# Shaping an antibody Fv against an ApaG domain protein

The surface that the binder covers is built mostly from β-strands, with a short loop alongside, and mixes lysines with aromatic and aliphatic side chains. It belongs to an ApaG domain-containing protein from Flavobacteriales, and the binder is an antibody Fv. Every structure and binding outcome described here is predicted by computation, and none is measured.

Target sequence: MCRTMLKKNTHIDNIKGIRISVKSKFKKPFLKKNKPLYLFSSSIVVYNFSNSNIQILSNYKCILEPFFKKNSILKFSSKPLLKPGKRVKIYLDHFLKSKAAIVNSYFSMISLNNSKKFKAYIPPIKLTHPEILN

Starting Fv: VH: QVQLVQSGAEVKKPGASVKVSCKASGYISAYPSLHWVRQAPGQGLEWMGETSHNINLITYNEKFKGKATMTRDTSTSTAYMELSSLRSEDTAVYYCTIKINGLEDEFYWGQGTLVTVSS VL: DIVMTQTPLSLSVTPGQPASISCRSSQSLLYPDGNSYLEWYLQKPGQSPKLLIYKASERYSGVPDRFSGSGSGTGFTLKISRVEAEDVGVYYCFQSYDPPPTFGGGTKLEIK

Predicted complex (target, then binder):
Amino acid sequence: MCRTMLKKNTHIDNIKGIRISVKSKFKKPFLKKNKPLYLFSSSIVVYNFSNSNIQILSNYKCILEPFFKKNSILKFSSKPLLKPGKRVKIYLDHFLKSKAAIVNSYFSMISLNNSKKFKAYIPPIKLTHPEILN
Amino acid sequence: QVQLVQSGAEVKKPGASVKVSCKASGYISAYPSLHWVRQAPGQGLEWMGETSHNINLITYNEKFKGKATMTRDTSTSTAYMELSSLRSEDTAVYYCTIKINGLEDEFYWGQGTLVTVSS
Amino acid sequence: DIVMTQTPLSLSVTPGQPASISCRSSQSLLYPDGNSYLEWYLQKPGQSPKLLIYKASERYSGVPDRFSGSGSGTGFTLKISRVEAEDVGVYYCFQSYDPPPTFGGGTKLEIK
């Protein structure tokens, strides 16, 4: 999954008119069982420039660290509705074992006009701890 | 380690209101989602609603719309649930609970708050 | 609302023997992401519920490997390979597939 997502899509989803932008930042370090962990957060904006009503069902992500990878799925039970011409902001947390990662991700969505389910790919997210960005 | 500490037991008369608090301490995700669950004496568990901070939505079980109001104070990491127009059938233990999708999925429950409504 | 039906309502088990609890949902819990959103909880006397299994078969951290979950779609099973005294309490299945999330009616496990 992680490698396949990385090769296939760096920008636009399967439905023209769904645009996704992302900003990310480091939030804090912490210790868990005497091991450092690093919390990052992404602010993701989903714009619906299509003529269809869209519901957002889940977020699939794969976090790629130098010596570790993890898949995760976040289900949106409320199935937020995104009407034509509207946008929604979604926040995602990323917990890392290391100070750097790439996150490959997509939203699973459904178009209510034709009941078609599809994937809307998020641009690859590069996470880097501030110490490294110096 | 995350801990959810709820406010103490309450005894109320019918028609009153009660506000239950749930304070999260320890490590907390930047945008937690918190659920409320109730358990009437000798009964099973019932989901009441969710505050979804990651999409800024509050979702109520239809059964509790108008009865329950869920709010939060991010500065104190405290969630609140207010129950209005209390009736004897509102007597229950009320739990808060969260799921954190971290390196591992983590699930935390508060200790519960007994609300007794007696006429 | 998705109805969750648990069987049996109660179990009395000799220590060391296996136990099996069934949960059936009125609708499929298989989400488009490939997961079945079914959880199993244990509520010991006087305590908050504690998660045992999530996504039908994933054992929660710290849960003994004698607990296992199986099933997909509408039928699910929690198995305890060798029941111990600390396993006493009420077991609940729970669907988080579609709002409102709903619990099963519970299965009380006791030791003979």

Binder residues carry the prefix H: for the heavy chain or L: for the light chain, and target residues have none. Numbering runs sequentially along each chain and follows no antibody scheme.

In the starting model, H:Ile55 of CDR-H2 rests against a hydrophobic patch formed by Phe76, Pro80 and Ile90, while H:Asn54 pairs its backbone with that of Tyr91. H:Tyr27, H:Ile100 and H:Leu103 gather around Phe95. Salt bridges link H:Glu106 to Lys32 and L:Asp98 to Lys79, and L:Tyr37 lies against Lys75.

Each trial applies one or two swaps, chosen by a script, to the incumbent, meaning the best design so far, and is judged against it.

## 1. H:Thr59→Asp

Computed binding goes down sharply. The threonine, in CDR-H2, only grazes Ser78 in the target's loop, and the variant cannot be placed on the target reliably. A charge may be costly to accommodate here, but so light an original contact does not explain the size of the loss. The starting design remains the incumbent.

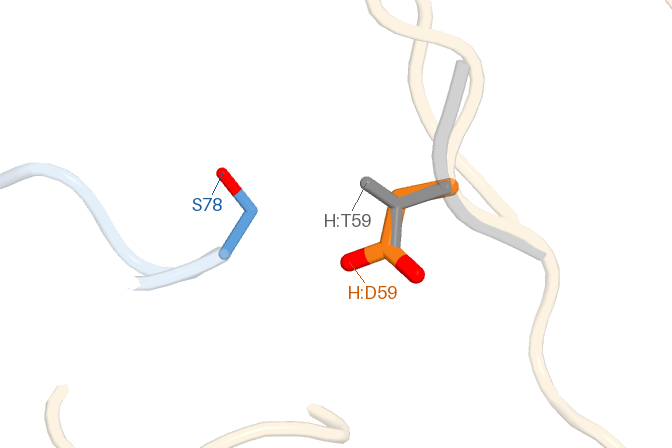
H:Thr59→Asp near Ser78, laid onto the earlier design's pose, with the old side chain gray, the new one orange and the target blue. Here and below, any dashes link polar atoms that lie close in one sampled model; the text follows the consensus of the predictions, so the two can differ.

## 2. H:Glu104→Asp

The variant comes out ahead in the prediction. Glutamate at this CDR-H3 position has no consistent partner, whereas aspartate forms a salt bridge with Lys32. Since the charge is unchanged, the benefit is probably geometric: a side chain shorter by one methylene is less flexible and may present its carboxylate better to the lysine. H:Asp104 is carried forward.

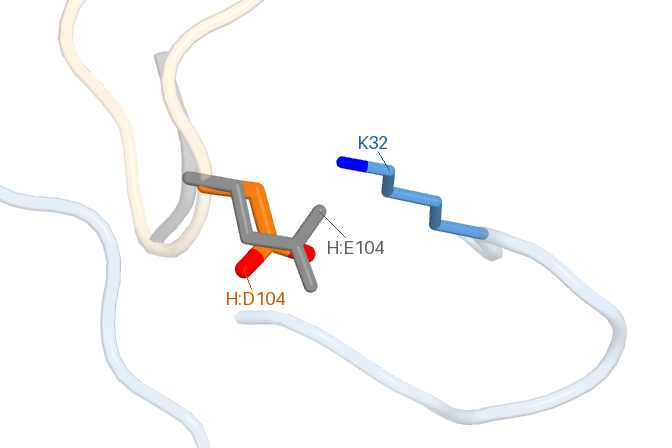
H:Glu104→Asp beside the target's Lys32.

## 3. L:Tyr37→Asp + L:Ser61→Gln

The modelled interaction gets weaker. L:Tyr37, in CDR-L1, lies against Lys75, which the aspartate scarcely reaches. In CDR-L2, serine and glutamine alike only brush Lys33. Elsewhere, H:Leu103 gains contact with Leu96 and H:Leu57 leaves Pro80.

The lost ring is the likelier cause, although the swaps are not separated. Lysine has a long hydrocarbon stem, which an aromatic face can cover and a short acid cannot. Neither swap is kept.

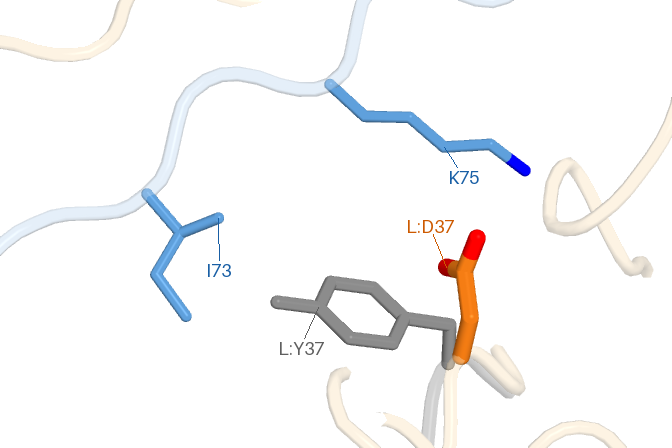
L:Tyr37→Asp with the target's Ile73 and Lys75.

## 4. H:Asn101→Tyr

This design falls far behind in the prediction. The CDR-H3 asparagine makes only glancing contact with Leu74 and Phe95, and the tyrosine variant yields no trustworthy complex. The ring may disturb the loop in this particular Fv, but the contacts give no clear explanation. The incumbent stands.

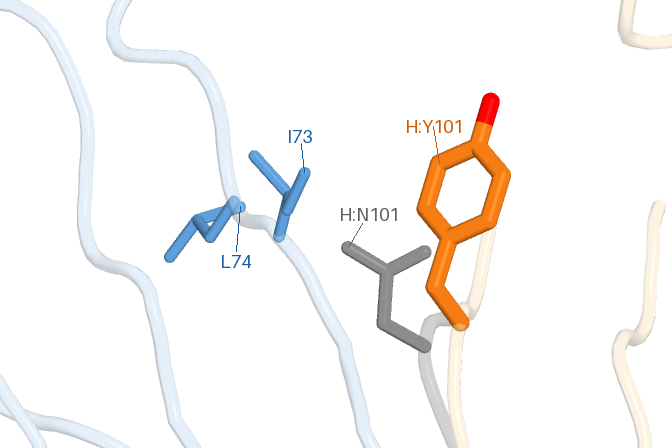
H:Asn101→Tyr near Ile73 and Leu74, laid onto the earlier design's pose.

## 5. H:Ile55→Leu + H:Gly102→Glu

Computed binding goes up. Leucine occupies the same Phe76, Pro80 and Ile90 patch as isoleucine, preserving its nonpolar cover. In CDR-H3, the glycine lightly touches Lys70 and Phe95, and glutamate extends this loose contact to Lys61, Ser72, Leu74 and Asp93.

The surrounding loops adjust. H:Tyr27 now meets Lys32, H:Ala30 meets Phe30, and H:His53 replaces H:Tyr31 against Tyr91. Meanwhile H:Ser29 loses its hydrogen bond to Asp93, and H:Leu57 leaves Pro80. Better hydrophobic fit or an acid near lysines could each help, so neither swap takes the credit alone. Both enter the incumbent.

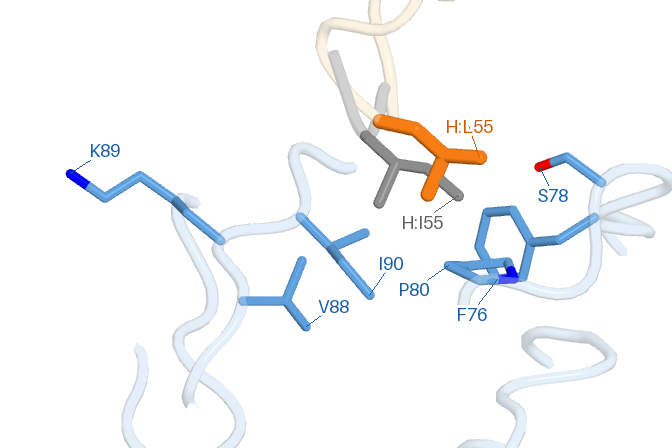
H:Ile55→Leu among target residues including Phe76, Pro80 and Ile90.

## 6. H:Tyr31→Trp

The prediction is essentially unchanged. In the incumbent, this CDR-H1 tyrosine merely skims Asp93, while the larger tryptophan settles against Phe95. H:Leu103 also gains contact with Lys97, but H:His53 parts from Tyr91. The gains and the loss may cancel, and the tyrosine stays.

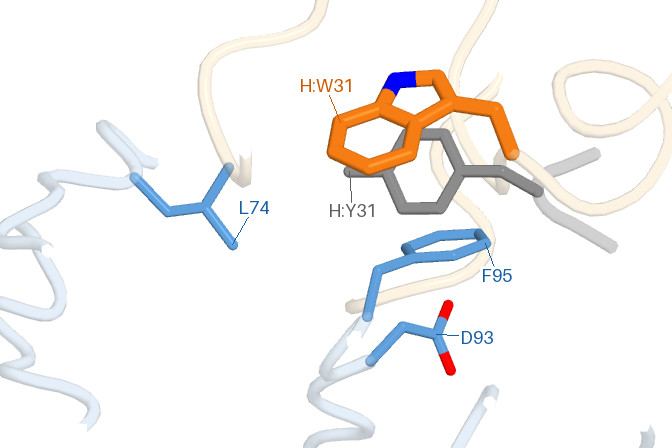
H:Tyr31→Trp with the target's Leu74, Asp93 and Phe95.

## 7. L:Pro99→Ser

Here the modelled interaction gets stronger. Proline and serine both sit against Ser77 from CDR-L3. The other changes are losses that do not explain the gain: H:Ala30 leaves Phe30, H:His53 leaves Tyr91, and the H:Asp104 salt bridge to Lys32 opens.

Serine does offer a backbone NH and a hydroxyl, both absent from proline, which may suit this polar stretch of the target's loop. L:Ser99 is retained.

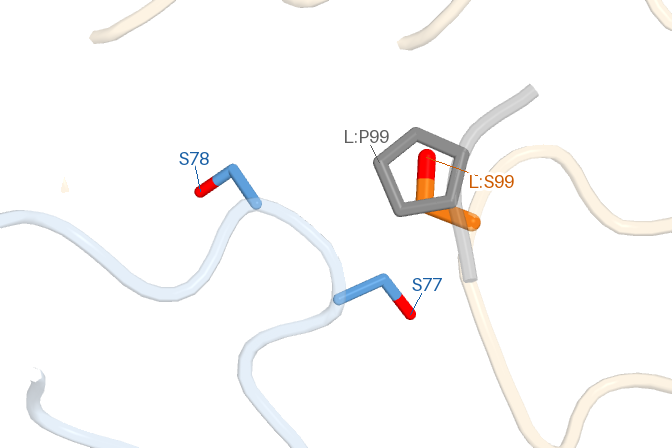
L:Pro99→Ser beside the target's Ser77 and Ser78.

## 8. H:Leu55→Asn + H:Glu102→Ser

Computed binding drops steeply. In the incumbent, H:Leu55 covers the hydrophobic patch, while H:Glu102 rests on Phe95 and makes a backbone hydrogen bond to Lys70, despite lying near the like charge of Asp93.

The variant has no dependable binding orientation, so its contacts cannot be read. A polar amide is plausibly a poor partner for the patch, and serine may be too short to reach Phe95, but their shares of the loss are unknown. Both swaps are discarded.

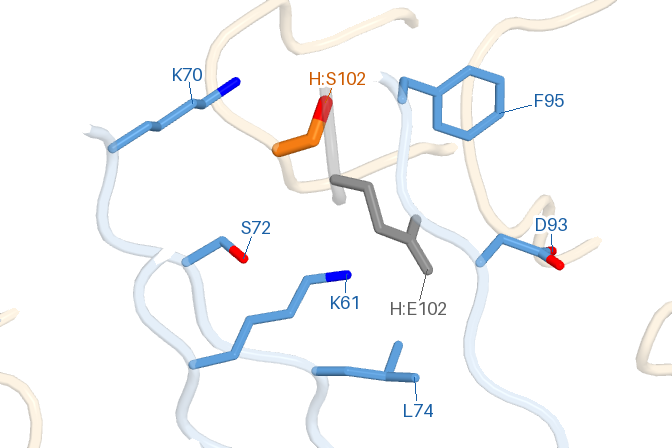
H:Glu102→Ser near Lys70, Asp93 and Phe95, laid onto the earlier design's pose.

## 9. H:Leu55→Arg

Arginine comes out behind in the prediction. It gives up leucine's contact with Phe76, Pro80 and Ile90 and finds no stable replacement. Its neighbours suffer too: H:Asn54 loses both Leu74 and its backbone pairing with Tyr91, and H:His53 trades a hydrogen bond to Asp93 for contact with Leu74.

This single swap suggests that the patch accepts a long, charged side chain poorly, and that position 55 helps seat the rest of CDR-H2. Leucine remains.

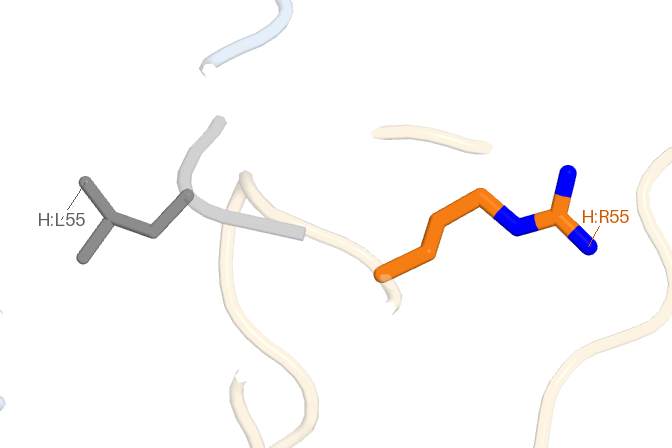
H:Leu55→Arg, with the old binder laid onto the new pose.

## 10. H:Leu57→Glu + L:Tyr31→Asn

The modelled interaction becomes much weaker. H:Leu57, in CDR-H2, has no persistent contact in the incumbent, and glutamate adds a hydrogen bond to Ser78. In CDR-L1, however, L:Tyr31 hydrogen-bonds to Ser58 and lies against both it and Lys75, whereas asparagine only grazes Tyr60 and Ile73.

L:Tyr37 also loses Lys75, H:Glu102 loses Phe95, and the bond from H:His53 to Asp93 breaks. New contacts of H:Tyr27 with Leu37, H:Ala30 with Phe30 and H:Glu50 with Ser77 do not compensate. Uncovering Lys75 may contribute, as may the added charge in CDR-H2. The incumbent is unchanged.

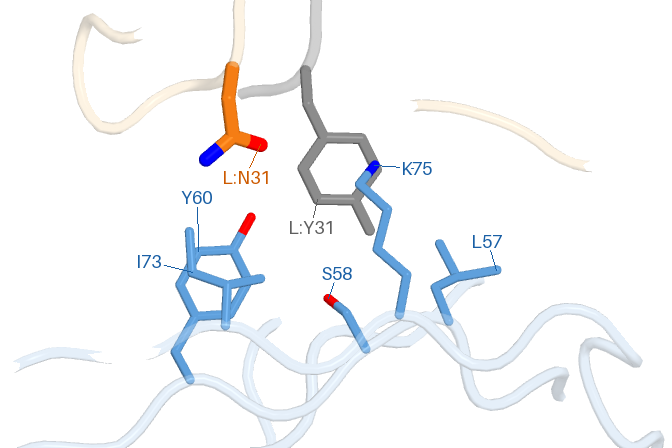
L:Tyr31→Asn with the target's Ser58, Tyr60, Ile73 and Lys75.

## 11. H:Leu55→Thr + L:Asp33→Gly

Computed binding stays about level. Threonine keeps Phe76 and Pro80, presumably through its methyl-bearing branch, but no longer reaches Ile90. Glycine in CDR-L1 gives up the aspartate's contact with Tyr60 and Ile73.

The light chain loosens further, as L:Tyr31 loses its hydrogen bond to Ser58 and both L:Tyr37 and L:Ser96 lose interactions with Lys75. The heavy chain may make up the difference, with a backbone hydrogen bond from H:Tyr27 to Lys28, a hydrogen bond from H:Glu50 to Ser77, and H:Leu57 against Ser78. Neither swap is adopted.

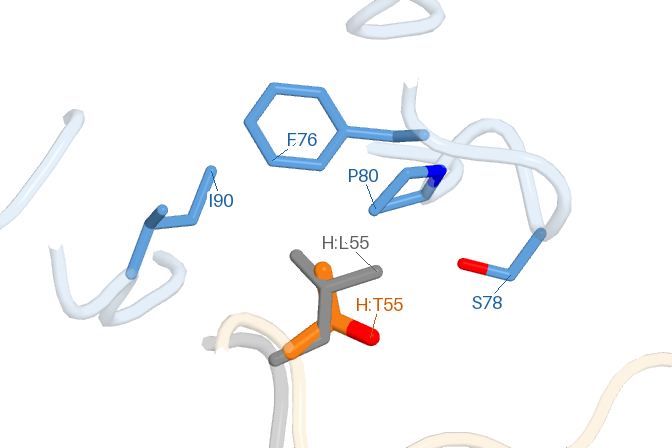
H:Leu55→Thr with the target's Phe76, Ser78, Pro80 and Ile90.

## 12. H:Tyr27→Thr + H:Leu55→Phe

The pair finishes far behind in the prediction. In CDR-H1, the tyrosine's contact with Phe30 and Lys32 gives way to threonine against Lys28. Phenylalanine holds the hydrophobic patch and also reaches Ile56, yet the Fv shifts on the target, H:His53 loses its bond to Asp93, and H:Asn54 leaves Leu74.

Extra bulk at position 55, the missing ring at position 27, or both could drive the shift. The incumbent keeps its tyrosine and leucine.

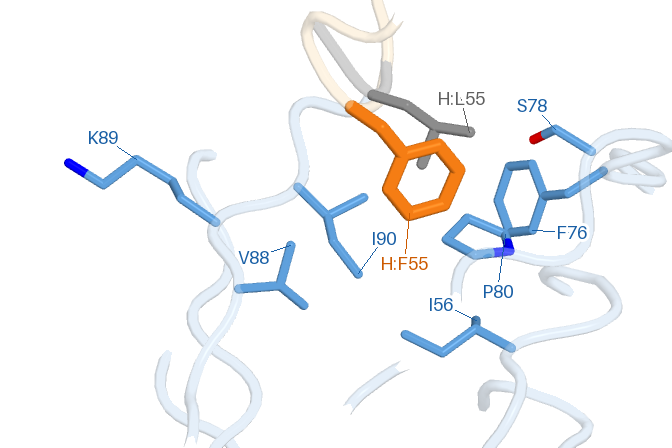
H:Leu55→Phe among target residues including Ile56, Phe76, Pro80 and Ile90.

## 13. H:Asn101→Tyr + L:Pro101→Leu

Together these swaps raise computed binding. Tyrosine, like asparagine, only brushes Leu74. In CDR-L3, leucine just reaches Ser77, where proline has no regular contact. The clearer changes lie elsewhere: H:Thr59 settles against Ser78, H:Asp104 regains its salt bridge to Lys32, and L:Tyr97 leans on Lys75. L:Ser96 loses its backbone hydrogen bond to Lys75, and L:Ser99 sits less snugly against Ser77.

The same tyrosine is strongly unfavourable in trial 4, so its effect appears to depend on context, whether L:Leu101 or the swaps adopted in between. The benefit is probably indirect, through loop positioning. Both swaps are carried forward.

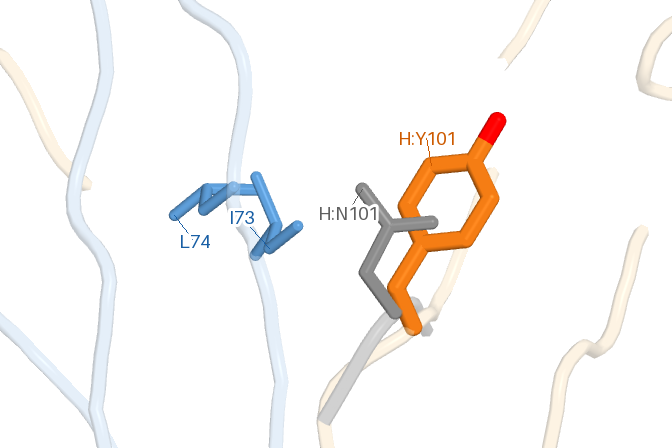
H:Asn101→Tyr beside the target's Ile73 and Leu74.

## 14. H:Ala30→Asn

The modelled interaction is about as strong as before. Neither residue at this CDR-H1 position keeps a lasting contact with the target, so the amide apparently has little to add. Alanine is retained.

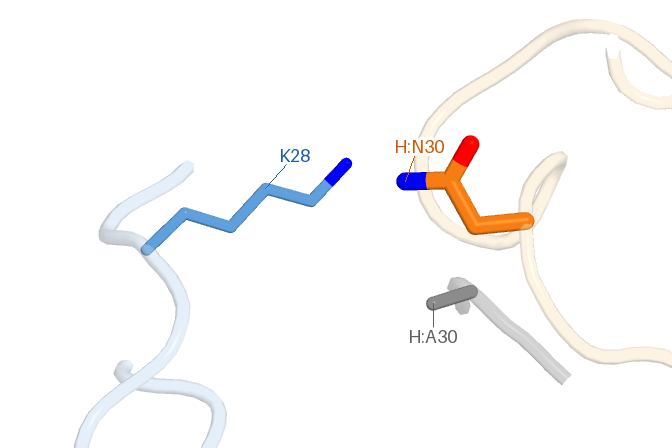
H:Ala30→Asn near the target's Lys28.

## The resulting design and the target's preferences

The best design overall is that of trial 13, which comes out far ahead of the start in the prediction and has a confidently modelled interface. It carries H:Ile55→Leu + H:Asn101→Tyr + H:Gly102→Glu + H:Glu104→Asp + L:Pro99→Ser + L:Pro101→Leu.

Final Fv: VH: QVQLVQSGAEVKKPGASVKVSCKASGYISAYPSLHWVRQAPGQGLEWMGETSHNLNLITYNEKFKGKATMTRDTSTSTAYMELSSLRSEDTAVYYCTIKIYELDDEFYWGQGTLVTVSS VL: DIVMTQTPLSLSVTPGQPASISCRSSQSLLYPDGNSYLEWYLQKPGQSPKLLIYKASERYSGVPDRFSGSGSGTGFTLKISRVEAEDVGVYYCFQSYDSPLTFGGGTKLEIK

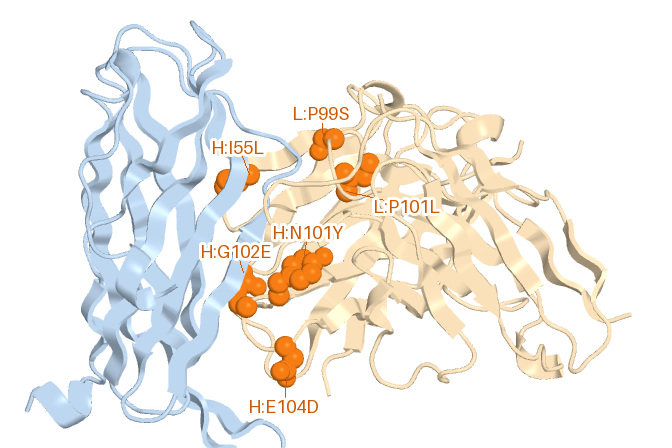
The final complex, with the target pale blue, the binder pale orange and the side chains that differ from the start as orange spheres.

The predictions favor a medium-sized aliphatic residue, such as H:Leu55, against Phe76, Pro80 and Ile90. Beside it, H:Asn54 pairs with the Tyr91 backbone and H:His53 bonds to Asp93. Threonine is tolerated at position 55 in one combination, arginine is unfavourable alone, and asparagine and phenylalanine each fare badly alongside a second swap.

The target's lysines take different partners in the models. Lys32 pairs with the acids H:Asp104 and H:Glu106, and Lys79 with L:Asp98, while Lys75 is surrounded by the rings of L:Tyr31, L:Tyr37 and L:Tyr97. Among the target's aromatics, Phe30 meets H:Tyr27, and Phe95 meets H:Glu102 and H:Leu103. At Ser77, the predictions favor the small, polar L:Ser99, which in the final model hydrogen-bonds through both backbone and side chain.

The predictions argue against aspartate in place of H:Thr59 and a long, charged residue on the hydrophobic patch. Less firmly, because the evidence comes from paired swaps, they also discourage replacing H:Tyr27, L:Tyr31 or L:Tyr37 with short polar side chains.